Target, a Bifidobacterium acylphosphatase: MQNMKRDALEPVRMRIVVTGRVQGVGYRYFAMTEARRRGISGWVRNCFDGSVEIEAQGSSGAVSDFVAALKAGPPYAVVTEVAVVEIPVILSESASFQVQSDKR

Starting design, an 83-residue minibinder: MNLIGKKIRIKEILANLEEDSMSLFVSMEVEDIGEVSLVIEPSMDPNYYNIHVFDEDGLPLIPPIVVPKEVGKALIKKLDKLR

Predicted starting complex, target first:
């Protein structure tokens, strides 16, 4: 059993890697829009291997809903995998979500 | 999509002008249509850029427009100056 039920308001941070046809289809800006609607802080970037990498911090419920939206993606995306790993919360992170420079 | 006679208000312009990750996002409110987003970013083919226009639900209002890389970069720079 992974985790016991988590309070939907409990803060979490996730590192998320999205694989598929996910670059050149507006994916980063889709992710930014979805994150902003849910009050999620963090960032998104393209990687040279064709994947999209995200760090997302917010309430457990909001992050869960955000991951579900990422699995769907924007209309022209083809999402084949969404890998999610919990990482430590960053205290005092600004309440913003940004598109970052590409990872080489 | 027909915007003739409709009022448009630019809400936000975000640009990344880094050489290897140049991109532009513009959100706007369009009378009778709602929120519309313009995205300009590199295509999977490194010689081209894609231009996307989305509605408020993230659905495309038009098919993506594909332009040469130099045209995409020039458009990003010109639109960024509207801030």
């Amino acid at each position: 059993m992974q985790n016991m039920k988590r309070d939907a308001l409990e803060p979490v941070r996730m590192r998320i890697v999205v694989t598929g046809r996910v670059q050149g289809v507006g994916y980063r800006y889709f992710a930014m829009t979805e994150a902003r609607r849910r009050g999620i802080s963090g960032w998104v970037r393209n990687c040279f291997d064709g994947s999209v990498e995200i760090e997302a911090q917010g309430s457990s419920g909001a992050v869960s809903d955000f991951v579900a939206a990422l699995k769907a993606g924007p209309p022209y995306a083809v999402v084949t995998e969404v890998a999610v790993v919990e990482i430590p919360v960053i205290l005092s992170e600004s309440a913003s979500f940004q598109v970052q420079s590409d990872k080489r | 999509m027909n915007l003739i006679g409709k009022k448009i208000r630019i809400k936000e312009i975000l640009a990344n002008l880094e050489e290897d990750s140049m991109s532009l996002f513009v959100s706007m409110e369009v009378e009778d249509i709602g929120e519309v987003s313009l995205v300009i970013e590199p295509s999977m083919d490194p010689n081209y850029y894609n231009i996307h226009v989305f509605d408020e639900d993230g659905l495309p209002l038009i098919p993506p427009i594909v332009v040469p890389k130099e045209v995409g970069k020039a458009l990003i720079k010109k639109l960024d100056k509207l801030r």

The target site centres on a loop containing Gly24, Val25 and Gly26 and the following helix, which presents Arg28, Tyr29, Met32 and Arg36. Pro75 and Tyr76 in another loop, and the tail around Asp102, flank it.

In the starting design, binder Glu41, Asn50 and His52 hydrogen bond to the backbone of the central loop. Binder Ser23, Phe25 and Val39 gather around target Tyr29, while binder Glu12 and Glu41 form salt bridges with target Arg36 and Arg28, respectively. Binder Pro60 and Pro64 rest against target Tyr76.

All structures and outcomes come from a prediction model and its scoring of the interface, without experimental confirmation. Every replacement is in the binder, and each variant is compared with its parent, the best design up to that point.

## Variant 1: positions 26 and 52

With Val26 to Leu and His52 to Phe, the design is predicted to bind far better and becomes the parent. Position 26 has no stable target contact before or after. On strand 4, Phe52 gives up the histidine's hydrogen bond to target Gly24 but extends its packing from target Val25 to Gly24 and Tyr76. This broader nonpolar fit probably drives the gain, although it is not isolated. Binder Phe54 also meets target Pro75, and binder Ser21 now hydrogen bonds to target Asp102.

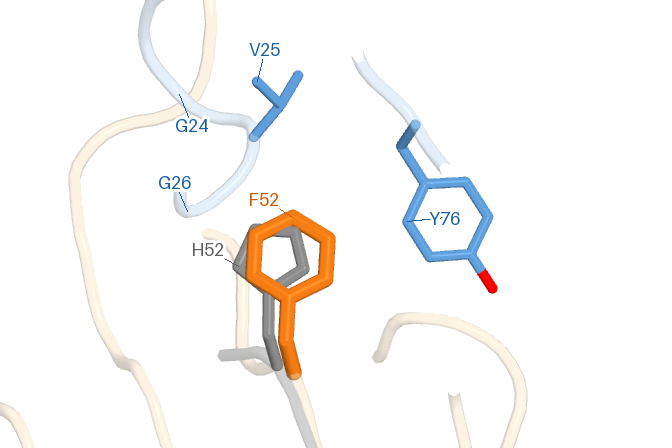
His52 to Phe, with the old side chain in gray, the new in orange, and target Gly24, Val25, Gly26 and Tyr76 in blue. Dashes in these pictures mark polar contacts in a single prediction; the text follows the consensus of the predictions, so the two can differ.

## Variant 2: positions 25, 44 and 56

Phe25 to Trp, Met44 to Arg and Glu56 to Lys are together expected to enhance affinity, and all carry forward. On strand 2, the larger Trp25 ring keeps target Tyr29 and Met32 and also reaches Thr33, a plausible source of the gain. Arg44 still lies against target Arg21, now bringing like charges together, and Lys56 retains a backbone hydrogen bond to target Arg37.

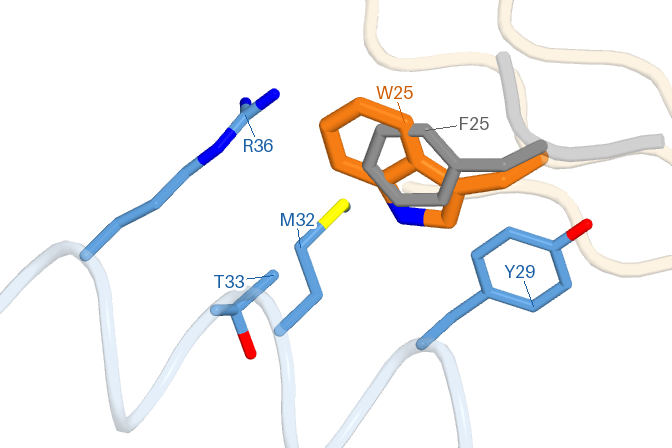
Phe25 to Trp beside target Tyr29, Met32, Thr33 and Arg36.

## Variant 3: positions 42, 44 and 52

Pro42 to Thr, Arg44 to Lys and Phe52 to Asp make the design far less likely to bind, by the model, and are discarded. The variant cannot be placed reliably, so its contacts are unknown. One likely cost is burying a carboxylate where Phe52 covered target Gly24, Val25 and Tyr76.

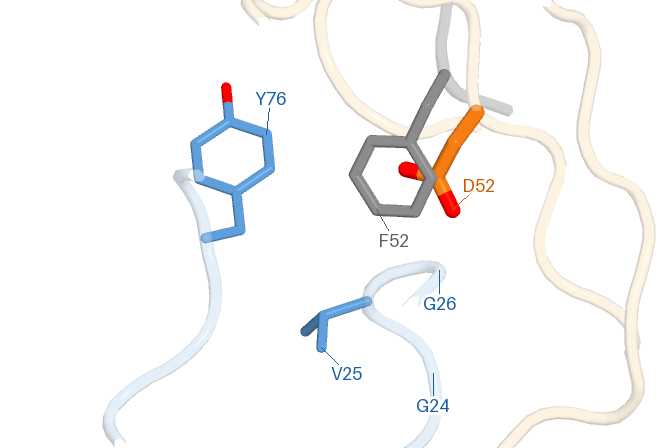
Phe52 to Asp with target Gly24, Val25, Gly26 and Tyr76.

## Variant 4: position 23

Ser23 to Asp is superior by the score and gives the new parent. Like serine, this strand 2 aspartate packs against and hydrogen bonds to target Tyr29, but it adds a salt bridge to target Arg28. As the only replacement, it accounts for the gain, most likely through that charge pairing.

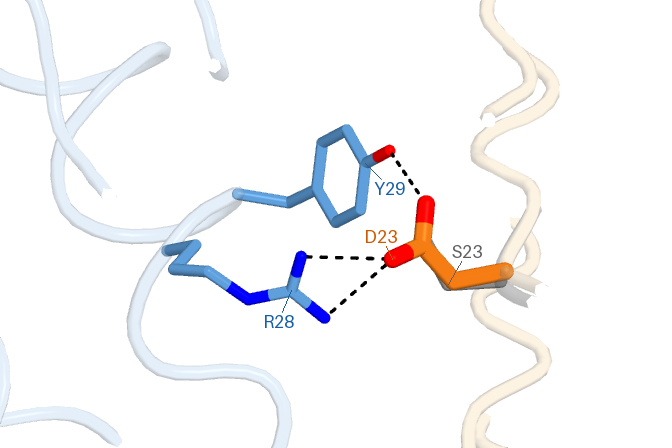
Ser23 to Asp beside target Arg28 and Tyr29.

## Variant 5: position 62

Ile62 to Val leaves predicted binding about the same, and the parent stays. Either loop residue only grazes target Tyr76, so the missing carbon apparently contributes little.

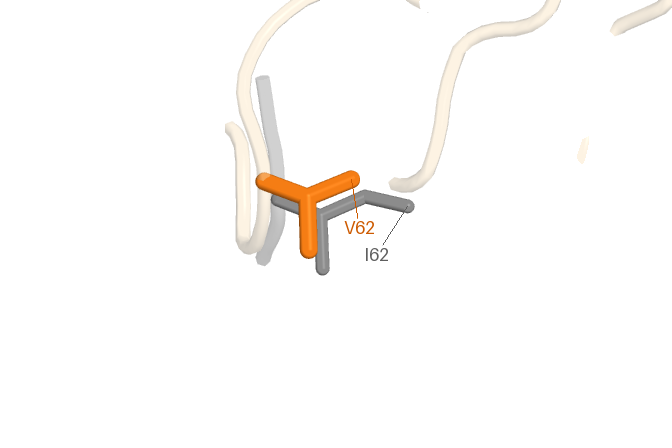
Ile62 to Val, with no target residue near enough to draw.

## Variant 6: positions 52, 62 and 64

The combination of Phe52 to Tyr, Ile62 to Val and Pro64 to Ile is predicted to bind far worse and is dropped. Tyr52 keeps the ring's packing and adds a hydrogen bond to the target Gly24 backbone, and Ile64 still meets target Tyr76, but binder Phe54 loses target Pro75. Since Val62 alone is neutral, burial of the hydroxyl or loss of proline's rigidity may be responsible.

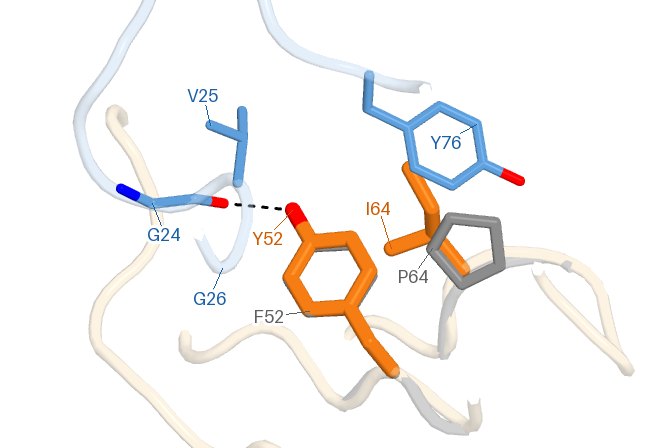
Phe52 to Tyr and Pro64 to Ile near target Gly24, Val25, Gly26 and Tyr76.

## Variant 7: positions 18, 39 and 64

Glu18 to Arg, Val39 to Met and Pro64 to Val are expected to reduce affinity sharply, and none is kept. Arg18 trades a hydrogen bond to target Ser101 for a position near the like-charged target Arg104, and Val64 retains little contact with target Tyr76. Met39 stays on target Tyr29. Repulsion and looser packing may outweigh a new salt bridge from binder Asp20 to target Arg104.

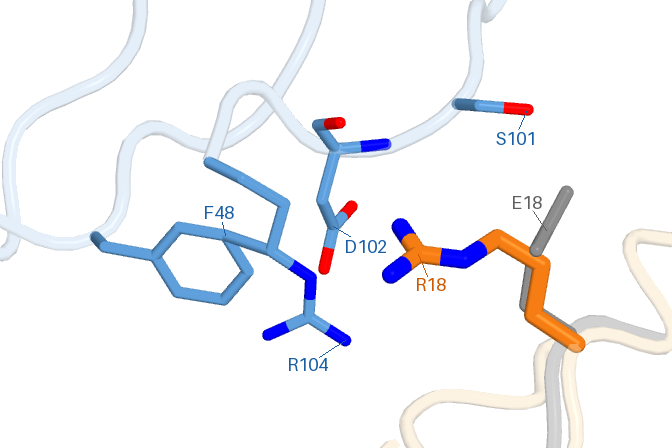
Glu18 to Arg near target Ser101, Asp102 and Arg104.

## Variant 8: position 25

Trp25 to Met is far inferior by the score, so tryptophan stays. Methionine holds target Tyr29 but loses Met32 and Thr33, and binder Phe54 parts from target Pro75. A narrow, flexible chain seems unable to cover the helix as the broad indole ring does.

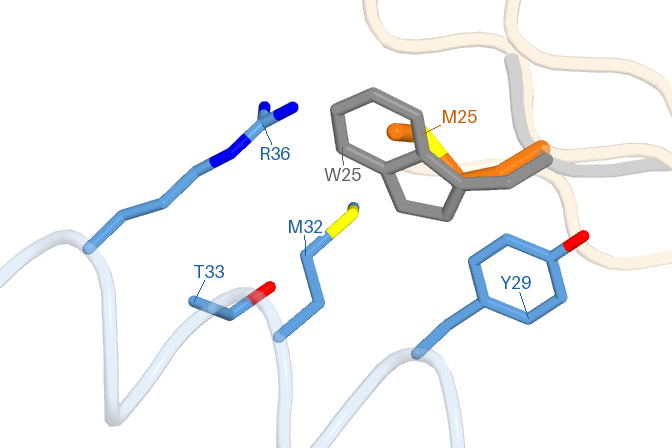
Trp25 to Met beside target Tyr29, Met32, Thr33 and Arg36.

## Variant 9: positions 3 and 52

With Leu3 to Ile and Phe52 to Val, the design is less likely to bind, by the model, and the parent stands. Neither residue at position 3 makes a lasting target contact. Val52 keeps target Val25 but loses Gly24 and Tyr76, suggesting that it is too small, even though binder Val39 and Phe54 pick up packing elsewhere.

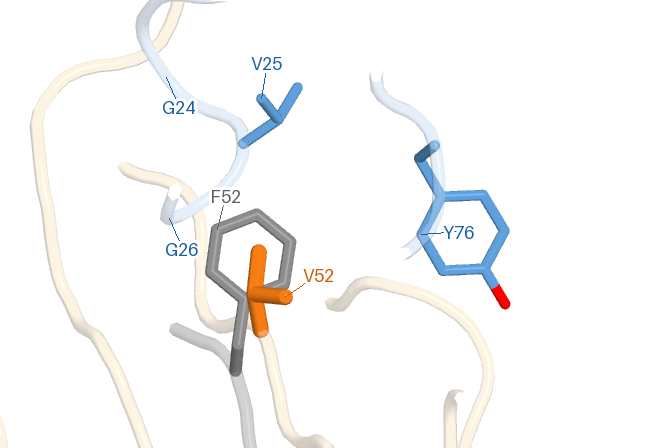
Phe52 to Val with target Gly24, Val25, Gly26 and Tyr76.

## Variant 10: positions 39, 44 and 62

The variant carrying Val39 to Ser, Arg44 to Glu and Ile62 to Ala is predicted to bind much worse and is set aside. Glu44 turns the like-charge pairing with target Arg21 into a salt bridge, Ser39 still touches target Tyr29, and Ala62 remains peripheral. However, binder Asp23 stops packing against target Tyr29 and nears the negative Asp102, while binder Glu18 and Ser21 lose their hydrogen bonds to the target's tail. These wider shifts may outweigh the charge correction.

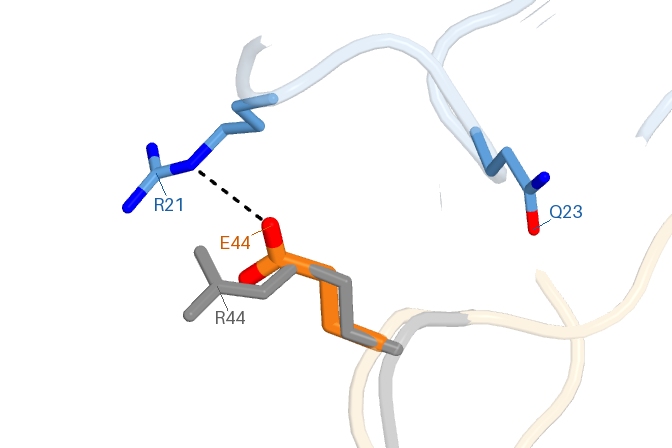
Arg44 to Glu beside target Arg21 and Gln23.

## Variant 11: positions 44 and 52

Arg44 to Met with Phe52 to Leu is about level with the parent by the score and is not adopted. Met44 leaves target Arg21 and only brushes Gln23, while Leu52 keeps just target Val25. Leucine may be an adequate nonpolar substitute, or relief of charge repulsion may offset its reduced packing.

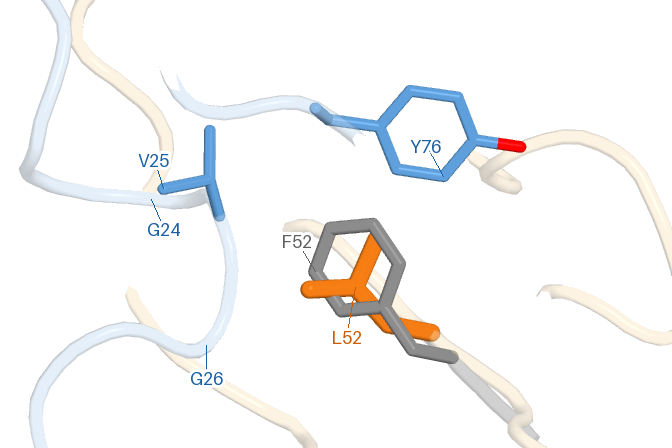
Phe52 to Leu with target Gly24, Val25, Gly26 and Tyr76.

## Variant 12: position 50

Asn50 to Gln is expected to reduce affinity and is not retained. Asparagine on strand 4 hydrogen bonds to the target Gly24 backbone, whereas glutamine hardly contacts it. The amide is the same, so the extra methylene probably moves it out of position.

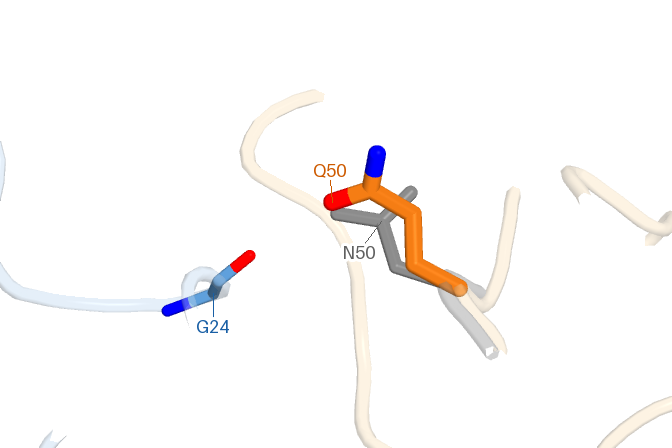
Asn50 to Gln beside target Gly24.

## Variant 13: positions 14, 25 and 44

Leu14 to His, Trp25 to Met and Arg44 to Ser give a design far inferior by the score, leaving the parent unchanged. His14 still meets target Met32, while Ser44 disengages from the target. Met25 keeps target Tyr29 but exchanges Met32 and Thr33 for Arg28 and Val99, and binder Asp23 loses its hold on target Tyr29. Given variant 8, removing the tryptophan could suffice to explain the decline.

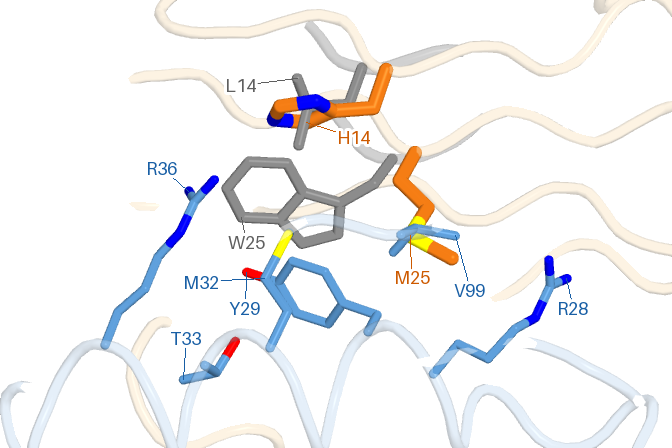
Trp25 to Met and Leu14 to His near target Arg28, Tyr29, Met32, Thr33 and Val99.

## Variant 14: positions 21 and 60

With Ser21 to Thr and Pro60 to Ile, the design is predicted to bind worse and is not kept. Thr21 touches target Asp102 without serine's hydrogen bond. Ile60 still covers target Pro75 and Tyr76, but binder Phe54 and Phe52 lose their respective contacts with them, so proline may help shape the surrounding packing.

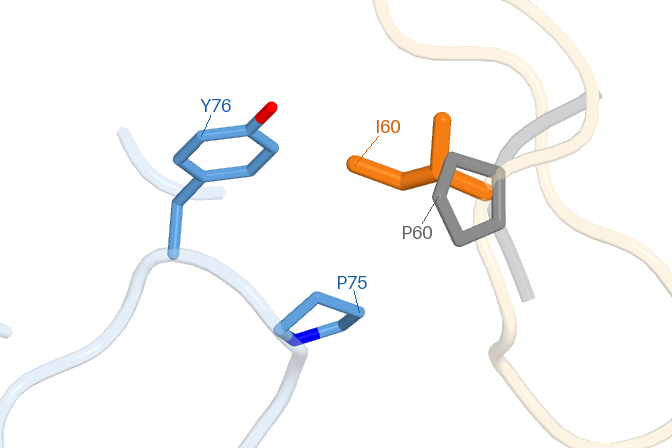
Pro60 to Ile beside target Pro75 and Tyr76.

## Variant 15: positions 23 and 24

Asp23 to Tyr and Leu24 to Arg make binding far less likely, by the model, and both are discarded. Tyr23 lies against target Val99, giving up the salt bridge to target Arg28 and the contacts with Tyr29. This is probably the main cost, as Arg24 loses only a marginal contact with target Tyr29, though its charge could also disturb the binder's fold.

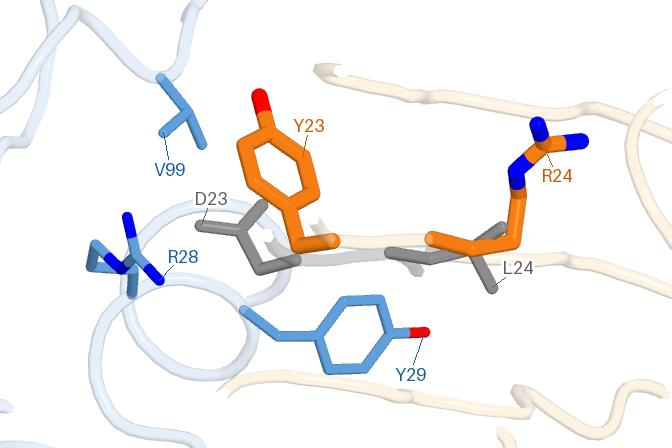
Asp23 to Tyr and Leu24 to Arg near target Arg28, Tyr29 and Val99.

## Variant 16: positions 25 and 64

Trp25 to Met with Pro64 to Met is expected to reduce affinity greatly, and the parent remains. Met64 keeps its packing against target Tyr76 and adds a backbone hydrogen bond to it. That apparently cannot compensate for Met25 again losing target Met32 and Thr33, along with contacts lost by binder Asp23, Glu41 and Phe54.

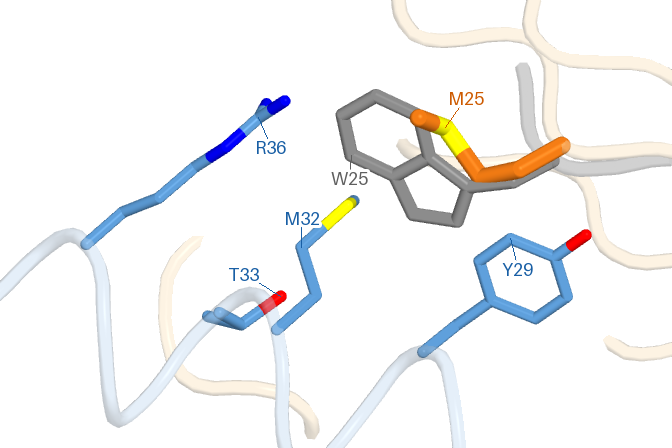
Trp25 to Met with target Tyr29, Met32, Thr33 and Arg36.

## Variant 17: positions 41, 52 and 62

The set of Glu41 to Asp, Phe52 to Ile and Ile62 to Val is far inferior by the score and is dropped. On strand 3, the shorter Asp41 keeps the salt bridge to target Arg28 and the hydrogen bond to the Gly26 backbone, but loses the one to Val25. Ile52 retains only target Val25. Both replacements plausibly loosen the grip on this loop, and their effects cannot be separated.

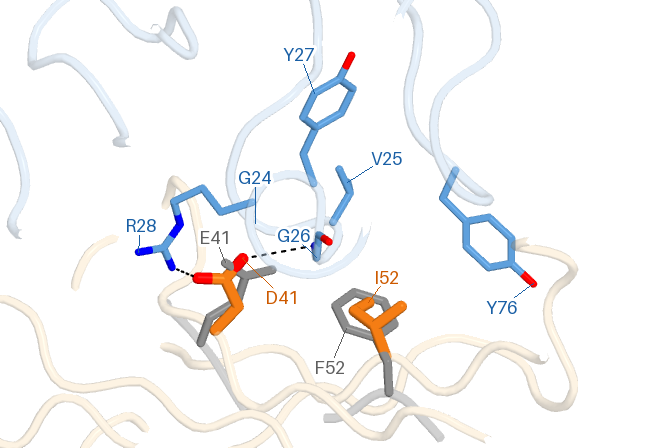
Glu41 to Asp and Phe52 to Ile near target Gly24, Val25, Gly26, Arg28 and Tyr76.

## Variant 18: positions 41 and 58

After Glu41 to Leu and Gly58 to Glu, the design is far less likely to bind, by the model, and is set aside. No dependable bound arrangement emerges. Leucine cannot reproduce glutamate's hydrogen bonds to the target loop or its salt bridge to target Arg28, a likely cause. Gly58 only skims target Pro75 in the parent, but replacing it could strain the binder's loop.

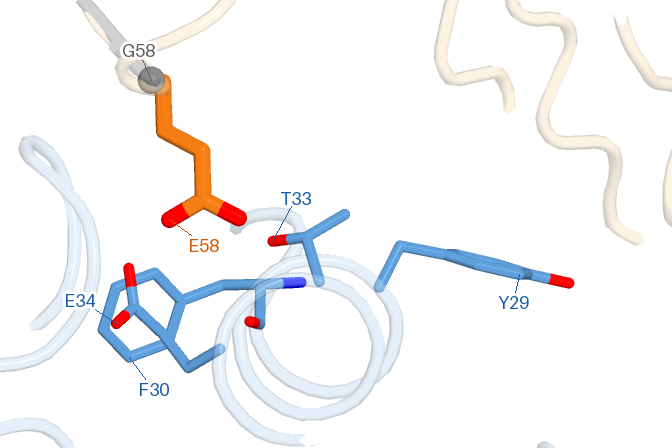
Gly58 to Glu, overlaid on the parent's pose, near target Tyr29, Phe30, Thr33 and Glu34.

## Variant 19: positions 24, 52 and 54

Leu24 to Phe, Phe52 to Gln and Phe54 to Trp yield a design predicted to bind far worse, which is not adopted. Phe24 stays marginal, Gln52 keeps only target Val25, and Trp54 moves from target Pro75 to Gly26, Tyr29 and Phe30. Polarity at position 52 or bulk at position 54 could each contribute.

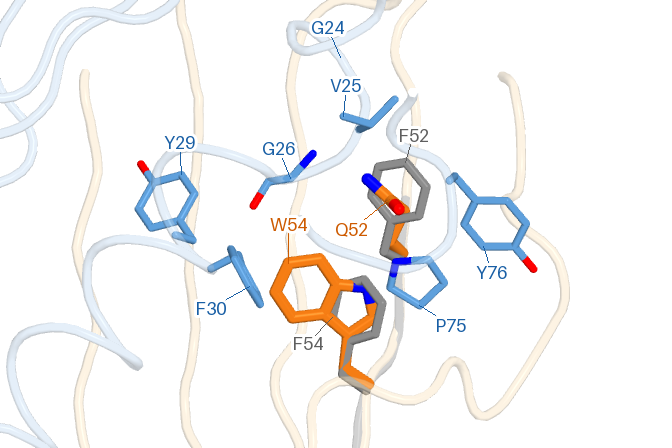
Phe52 to Gln and Phe54 to Trp near target Val25, Gly26, Tyr29, Phe30, Pro75 and Tyr76.

## Final design

The best design overall is variant 4: MNLIGKKIRIKEILANLEEDSMDLWLSMEVEDIGEVSLVIEPSRDPNYYNIFVFDKDGLPLIPPIVVPKEVGKALIKKLDKLR

It carries Ser23 to Asp, Phe25 to Trp, Val26 to Leu, Met44 to Arg, His52 to Phe and Glu56 to Lys. It is predicted to bind far better than the starting design, and its interface is modelled with confidence.

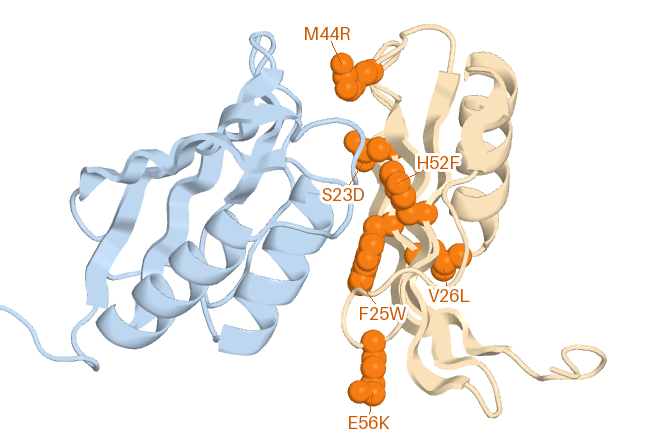
The final complex, with the target in pale blue, the binder in pale orange and side chains that differ from the start as orange spheres.

## What the target wants

The predictions favor acidic side chains around target Arg28, broad packing on the helix and well-placed hydrogen bonds to the central loop. Binder Asp23 and Glu41 supply the charge, and binder Trp25 spans target Tyr29, Met32 and Thr33. Binder Glu41 and Asn50 engage the loop backbone, where side-chain length appears to matter. Single replacements support the choices at positions 23, 25 and 50 most directly.

At binder position 52, combined replacements point to a sizeable nonpolar residue against target Val25: phenylalanine, with leucine a possible alternative. More tentatively, they favor keeping binder Phe54, Pro60 and Pro64 around target Pro75 and Tyr76. Binder position 62 accepts isoleucine or valine, and position 44 shows no clear preference.

The predictions argue against removing the ring at position 25, losing either acid, lengthening Asn50, or placing a small or polar residue at position 52. An added hydrogen bond or salt bridge does not ensure better predicted affinity when established contacts are lost elsewhere.